The starting design was a nanobody that lay against a helical face of its target, a stress-response A/B barrel domain-containing protein from leotiomyceta. All structures and outcomes described here were predicted by a model, and none was measured in an experiment.

Target sequence: MAPIERITMFKIPNEADRDRVLEQYKVLAKTATKDGKPYITTMAFGPTIPDPRNKGFNLAVKMTFASLDDMKYYDTECDAHKALKAVVGPVKEDIVSAYFESLV

Starting nanobody: QVQLQESGGGLVQAGSSLRLACAATGSTSSLYMMGWYRQAPGKQRGMVAIIYDDGIAVYADSVKGRFTISRDNAKNTVYLQMNSLKPEDTATYYCHAVQGDSSSYYDEIEVYWGQGTQVTVSS

Structure prediction before any mutation:
Amino acid sequence: MAPIERITMFKIPNEADRDRVLEQYKVLAKTATKDGKPYITTMAFGPTIPDPRNKGFNLAVKMTFASLDDMKYYDTECDAHKALKAVVGPVKEDIVSAYFESLV
Amino acid sequence: QVQLQESGGGLVQAGSSLRLACAATGSTSSLYMMGWYRQAPGKQRGMVAIIYDDGIAVYADSVKGRFTISRDNAKNTVYLQMNSLKPEDTATYYCHAVQGDSSSYYDEIEVYWGQGTQVTVSS
């Protein structure tokens, strides 16, 4: 199976709330495991650089998984992700998420 | 480095209360977040509650309304008041802390875990 690339963007109008979510992503990067082992192959995240084309989305996340099964585990089973959702859910105004196999 | 020491676990009957405490010692500046996770046999370690240095708290749905997290920043100590305990709350409870400057998200963070304290709730 080819690796799965995942892009997520959040619209979080309150900047202090966005900073808390960014810090929780740092925690997720150090704590996310499947069967006691890290399984998110690569991860990058940060505040977006201001640009009108961001359309108010001010936090971006990129992840790579070795398989679709690993990404499904992230969505439904990963306790680090459940903790992230508890932090971001009350403060996000909107979310865009997509996943794909890279053509290059 | 930071060391975390839990206390307050034990064996209690359903409906009882317990209060856990966790003291952080060592290089304890900038403890941005402290909290509690738990792990039952055969399950993964999951968040129970976390509290930030400004007092904002986040709870897992399963404990909302029954558990209260608090912290004493001067003592670098986090507490978990657990009311209306149920057999499904039986787990090892781990203290958790994150050290880092929250005003500079480019700075690295450090994640710490305690050794755990057992909570057993009998029916």

Residues are numbered sequentially along each chain, without an antibody numbering scheme. The binder's CDR3 ran along one target helix: V98, I109 and V111 covered the stretch from K26 to K30, and the backbones of Y105, D107 and I109 hydrogen-bonded to those lysines. In CDR1, Y32 rested on the target's E23. In CDR2, Y52 and D54 met the target's R20, and V58 lay on its A86. Framework residues Q44 and M47 reached the target's Y73 and A83, respectively.

Each step made one or more swaps in the template, meaning the best design so far, and was compared with it.

Step 1 made the CDR2 swap I56V, and predicted affinity increased. Isoleucine had only grazed the target's R20, whereas valine packed against it. Arginine has a nonpolar stem beneath its charged tip, and the shorter branched side chain may have settled against it more easily. V56 entered the template.

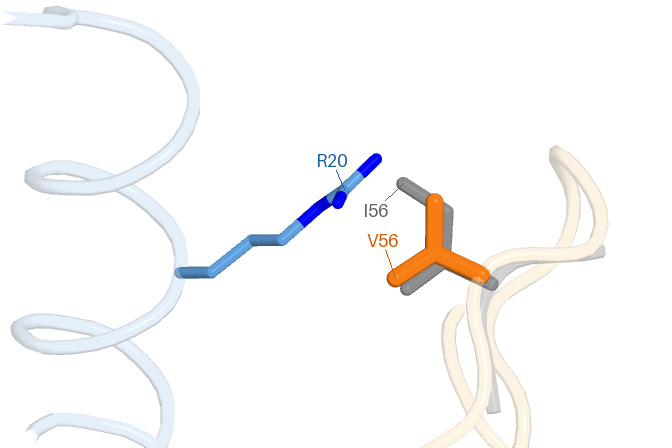
I56V beside the target's R20, with the old side chain in gray, the new one in orange and target residues in blue. Throughout, dashed lines are the polar contacts of just the one model drawn; the description keeps to bonds found in a majority of the models.

In step 2, Y52W lowered predicted affinity. Tyrosine had leaned on the target's R20, but the tryptophan variant could not be placed reliably, so there were no new contacts to interpret. The larger ring was apparently hard to accommodate in this template, and Y52 stayed.

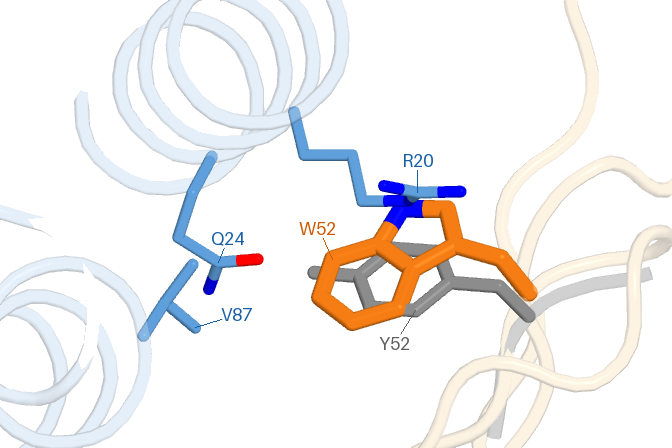
Y52W with the target's R20, Q24 and V87.

Step 3 paired M33Q in CDR1 with S102G in CDR3, and predicted affinity was higher. Methionine had scarcely reached the target's Q24, while glutamine, whose amide can both donate and accept, hydrogen-bonded to it. The binder's Y52 also gained a hydrogen bond to Q24, and its Q44 shifted its packing from the target's D79 to Y73. Position 102 had no lasting contact before or after. The polar pairing is a plausible explanation, though neither swap was tested alone. Both were kept.

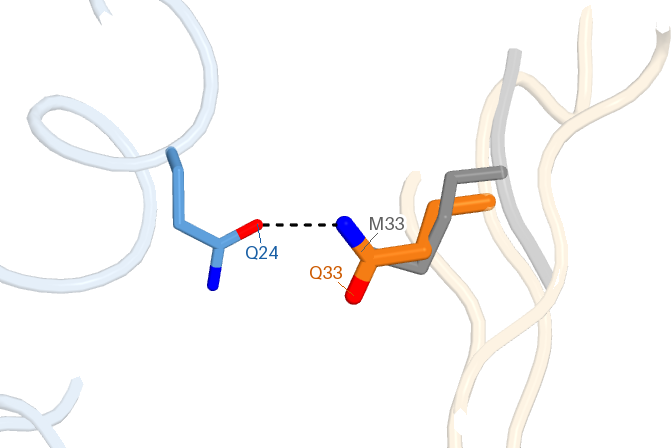
M33Q with the target's Q24.

Predicted affinity increased again in step 4, with S104N and E108P in CDR3. Asparagine brushed the target's E23 and K26 just as serine had, and proline gave up the glutamate's faint contact with K26. These contacts do not explain the gain, although proline restricts the backbone and may have steadied the loop. Both swaps joined the template.

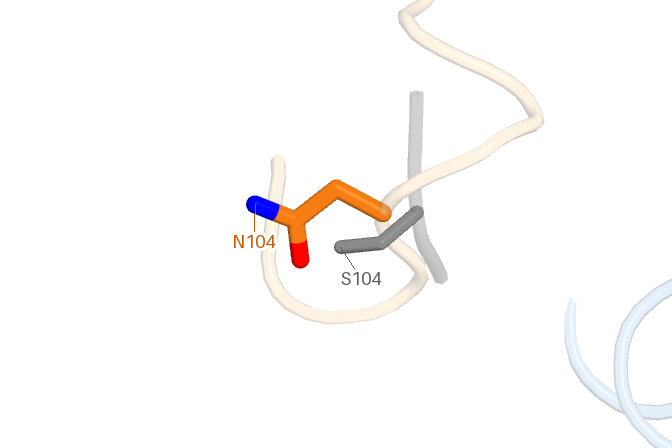
S104N, with no target residue near enough to be drawn.

Step 5 tried V58H in CDR2, and predicted affinity was much lower. Valine had sat on the target's A86 and V87, a small hydrophobic patch, and with histidine no dependable pose emerged. A larger, more polar ring probably suited that patch poorly. The template kept V58.

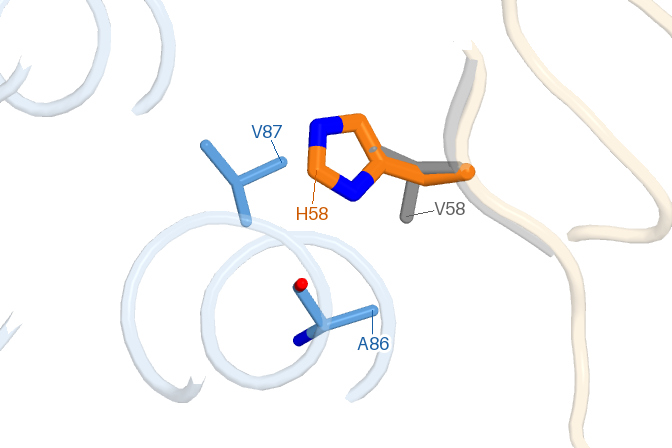
V58H, overlaid on the earlier design's pose, with the target's A86 and V87.

Step 6 combined Y52W with D107V, and predicted affinity decreased sharply. Tryptophan packed on the target's R20 and V87 but lacked the hydrogen bond that tyrosine had made to Q24. Position 107 kept its backbone hydrogen bond to the target's K26. Removing a negative charge near that lysine may have hurt, but the swaps' effects cannot be separated. Neither was kept.

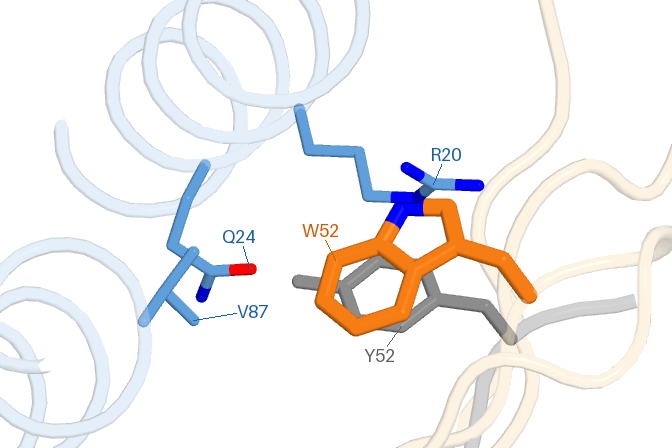
Y52W with the target's R20, Q24 and V87.

With Y52W and Y105S together in step 7, predicted affinity was lower. Tryptophan again traded the Q24 hydrogen bond for contact with the target's V87. Serine preserved the backbone bond from position 105 to the target's K26, but gave up the tyrosine's packing on D19, L22 and P47. A new backbone bond from the binder's N104 to K26 apparently did not offset the losses, and the template was unchanged.

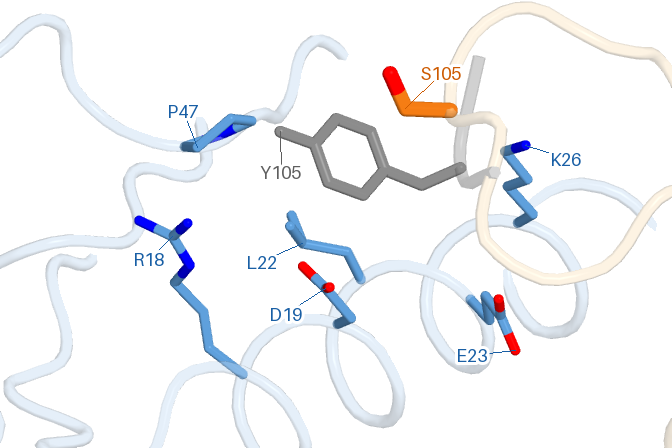
Y105S with the target's R18, D19, L22, E23, K26 and P47.

Step 8 introduced Y32H and V98A, and predicted affinity decreased greatly. The binder's tyrosine had covered the target's E23, and its valine had covered V27, one helical turn away. The variant had no trustworthy pose. Shrinking both side chains may have removed too much packing from this helix, though the share of each is unknown. Both swaps were discarded.

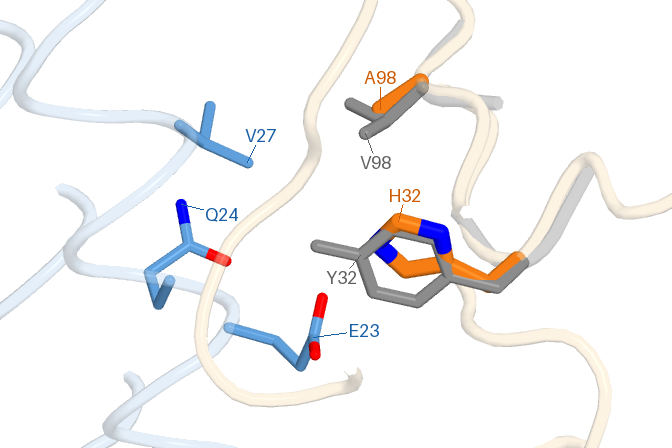
Y32H and V98A, overlaid on the earlier design's pose, with the target's E23, Q24 and V27.

Y106R, in step 9, left predicted affinity about the same. Tyrosine had made no stable contact, and arginine only skimmed the target's K26. Elsewhere, the binder's Y52 lost its hydrogen bond to Q24. Position 106 seemed to contribute little directly, and the swap was not adopted.

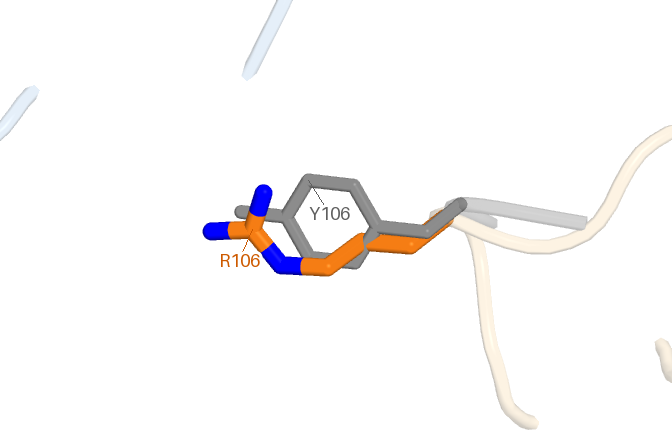
Y106R, with no target residue near enough to be drawn.

Step 10 made the single swap I109A, and predicted affinity was far lower. Isoleucine had spanned the target's K26, V27 and K30, whereas alanine packed only on K26, though the backbone bond to K30 survived. The binder's Y52 lost its bond to Q24, and its Q44 regained contact with D79. The likely lesson is that V27 and the flanking lysine stems form a hydrophobic seat that a methyl group cannot fill. I109 stayed.

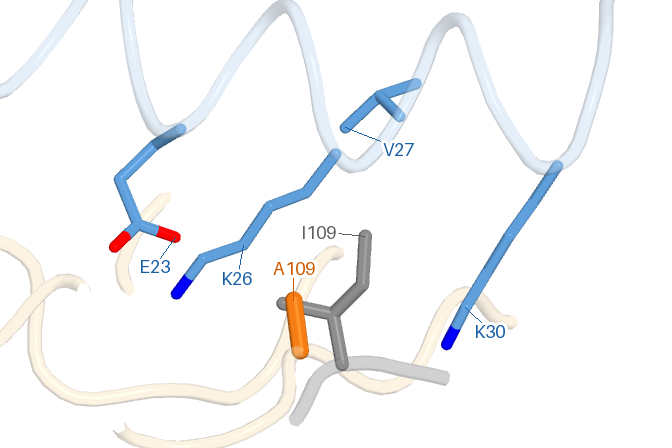
I109A with the target's E23, K26, V27 and K30.

Step 11 brought together Y52W, A57P, D101G and Y105S, and predicted affinity increased. Tryptophan now packed on the target's E23 as well as R20 and V87, while S105 again kept only its backbone bond to K26. Position 57 had no steady contact as either alanine or proline. Glycine removed an acidic side chain from beside the target's E23, and the neighbouring G102 gained a backbone hydrogen bond to that glutamate.

This variant differed from that of step 7 only by A57P and D101G, so one or both of these turned a loss into a gain. Relief of charge repulsion at position 101 is a reasonable inference, but proline may also have shaped CDR2. All four swaps were carried forward.

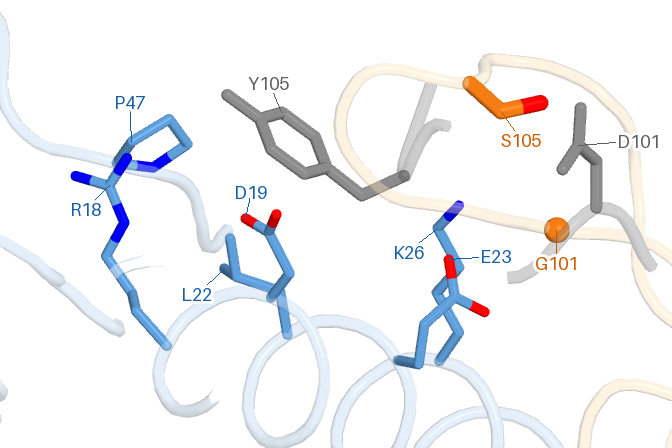
Y105S and D101G with the target's R18, D19, L22, E23, K26 and P47.

In step 12, D53S, Y106R and E110D gave higher predicted affinity. Positions 53 and 106 had no persistent target contact before or after, and shortening the glutamate at 110 ended its slight contact with the target's K30. The contacts offer no explanation for this result. The template took all three swaps.

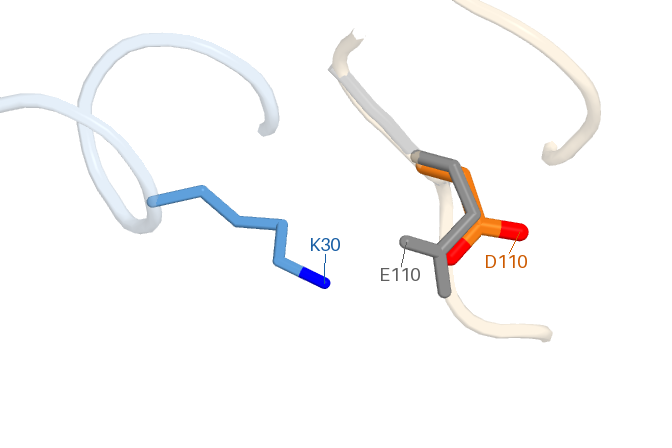
E110D with the target's K30.

Step 13 tested W52F with G101D, and predicted affinity decreased. Tryptophan had been lying on the target's R20, E23 and Q24, whereas phenylalanine packed on R20 and V87. Aspartate placed a negative charge close to E23. The binder also lost the V56 packing on R20 and the hydrogen bonds from G102 to K26 and S103 to D19, while gaining N104 packing on D19 and a D107 backbone bond to K26. Repulsion at position 101 would agree with step 11, but the smaller ring may have contributed too. Both swaps were dropped.

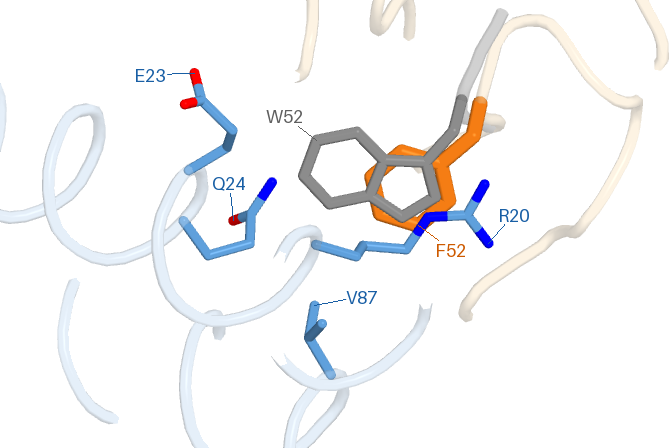
W52F with the target's R20, E23, Q24 and V87.

Predicted affinity was higher after step 14, the lone swap Y32W. Tyrosine had packed on the target's E23, and the broader indole ring reached both E23 and V27. Nearby, the binder's W52 gained a hydrogen bond to E23, S103 packed on that same residue, and the G101 backbone bonded to K26. Covering more of the helix probably helped the surrounding loops settle. W32 went into the template.

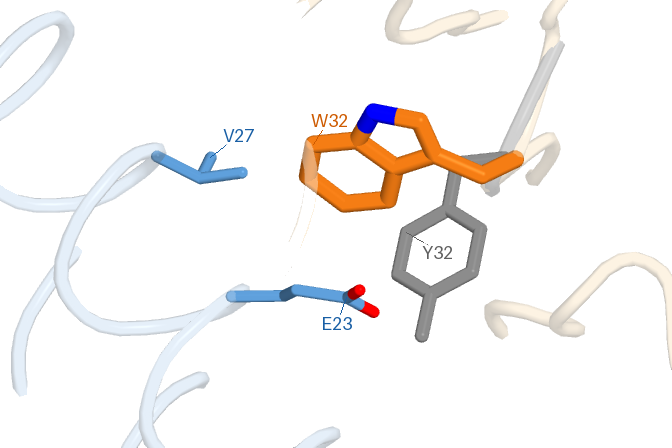
Y32W with the target's E23 and V27.

Step 15 made Q33L, D54E and G101W, and predicted affinity was lower. Leucine could not reproduce the glutamine's hydrogen bond to the target's Q24. Glutamate at 54 maintained the salt bridge to R20. Tryptophan at 101 lost the glycine's backbone bond to K26 and found no steady contact of its own. Either missing bond could account for the decrease, and none of the swaps was retained.

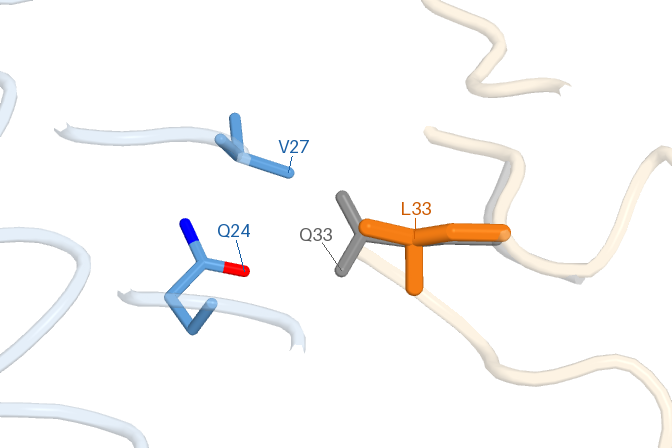
Q33L with the target's Q24 and V27.

In step 16, W32Y with P108D decreased predicted affinity. Tyrosine no longer reached the target's V27, and the binder lost hydrogen bonds from W52 and S103 to E23 and from G101 to K26, largely reversing step 14. Aspartate at 108 formed a salt bridge with the target's K30 where proline had made no steady contact, but this did not rescue the pair. The template kept W32 and P108.

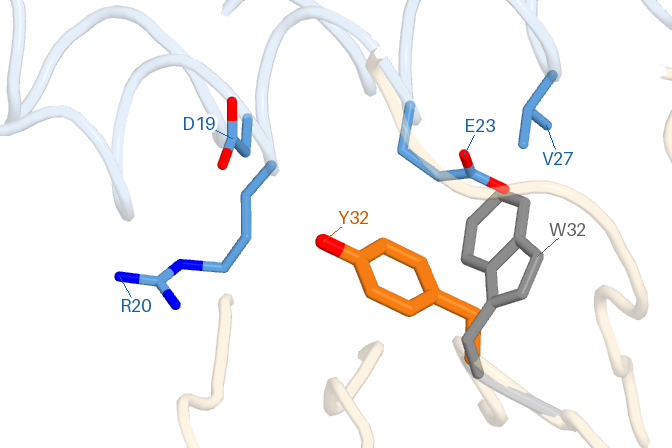
W32Y with the target's D19, R20, E23 and V27.

The best design overall was the one made in step 14. Its predicted affinity was far higher than that of the starting nanobody, and its interface was modelled with confidence.

Final nanobody: QVQLQESGGGLVQAGSSLRLACAATGSTSSLWQMGWYRQAPGKQRGMVAIIWSDGVPVYADSVKGRFTISRDNAKNTVYLQMNSLKPEDTATYYCHAVQGGGSNSRDPIDVYWGQGTQVTVSS

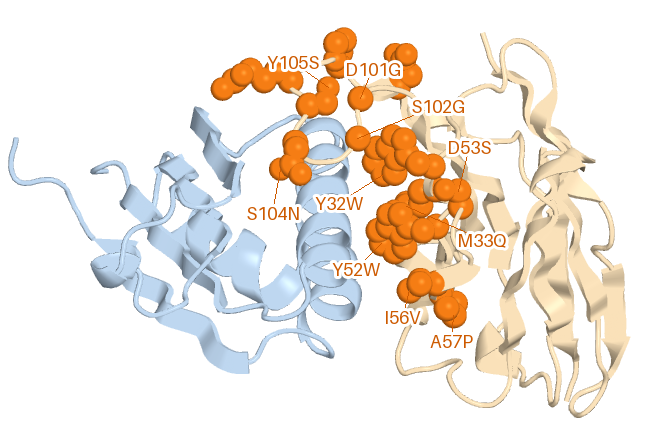
The whole final complex, with the target in pale blue, the binder in pale orange and the side chains that differ from the start as orange spheres.

For this target, the predictions favored nonpolar cover along the helix from R20 to K30. On the binder, that meant tryptophan at 32 across the target's E23 and V27, valine at 98 on V27, and a full-sized hydrophobic side chain such as isoleucine at 109. Compact valines suited 56, against R20, and 58, against A86 and V87. Polar pairing came from glutamine at 33 facing Q24 and an acidic residue at 54 facing R20, while framework Q44 and M47 remained on Y73 and A83. Small residues at binder positions 101 to 103 and 105 accompanied backbone hydrogen bonds to E23 and K26. Tryptophan at 52 depended on context, appearing in a gain only when P57 and G101 came with it.

The predictions argued against histidine at 58, alanine at 109 and shrinking 32 and 98 together. Less directly, they disfavored an acidic or bulky residue at 101 and the loss of the amide at 33.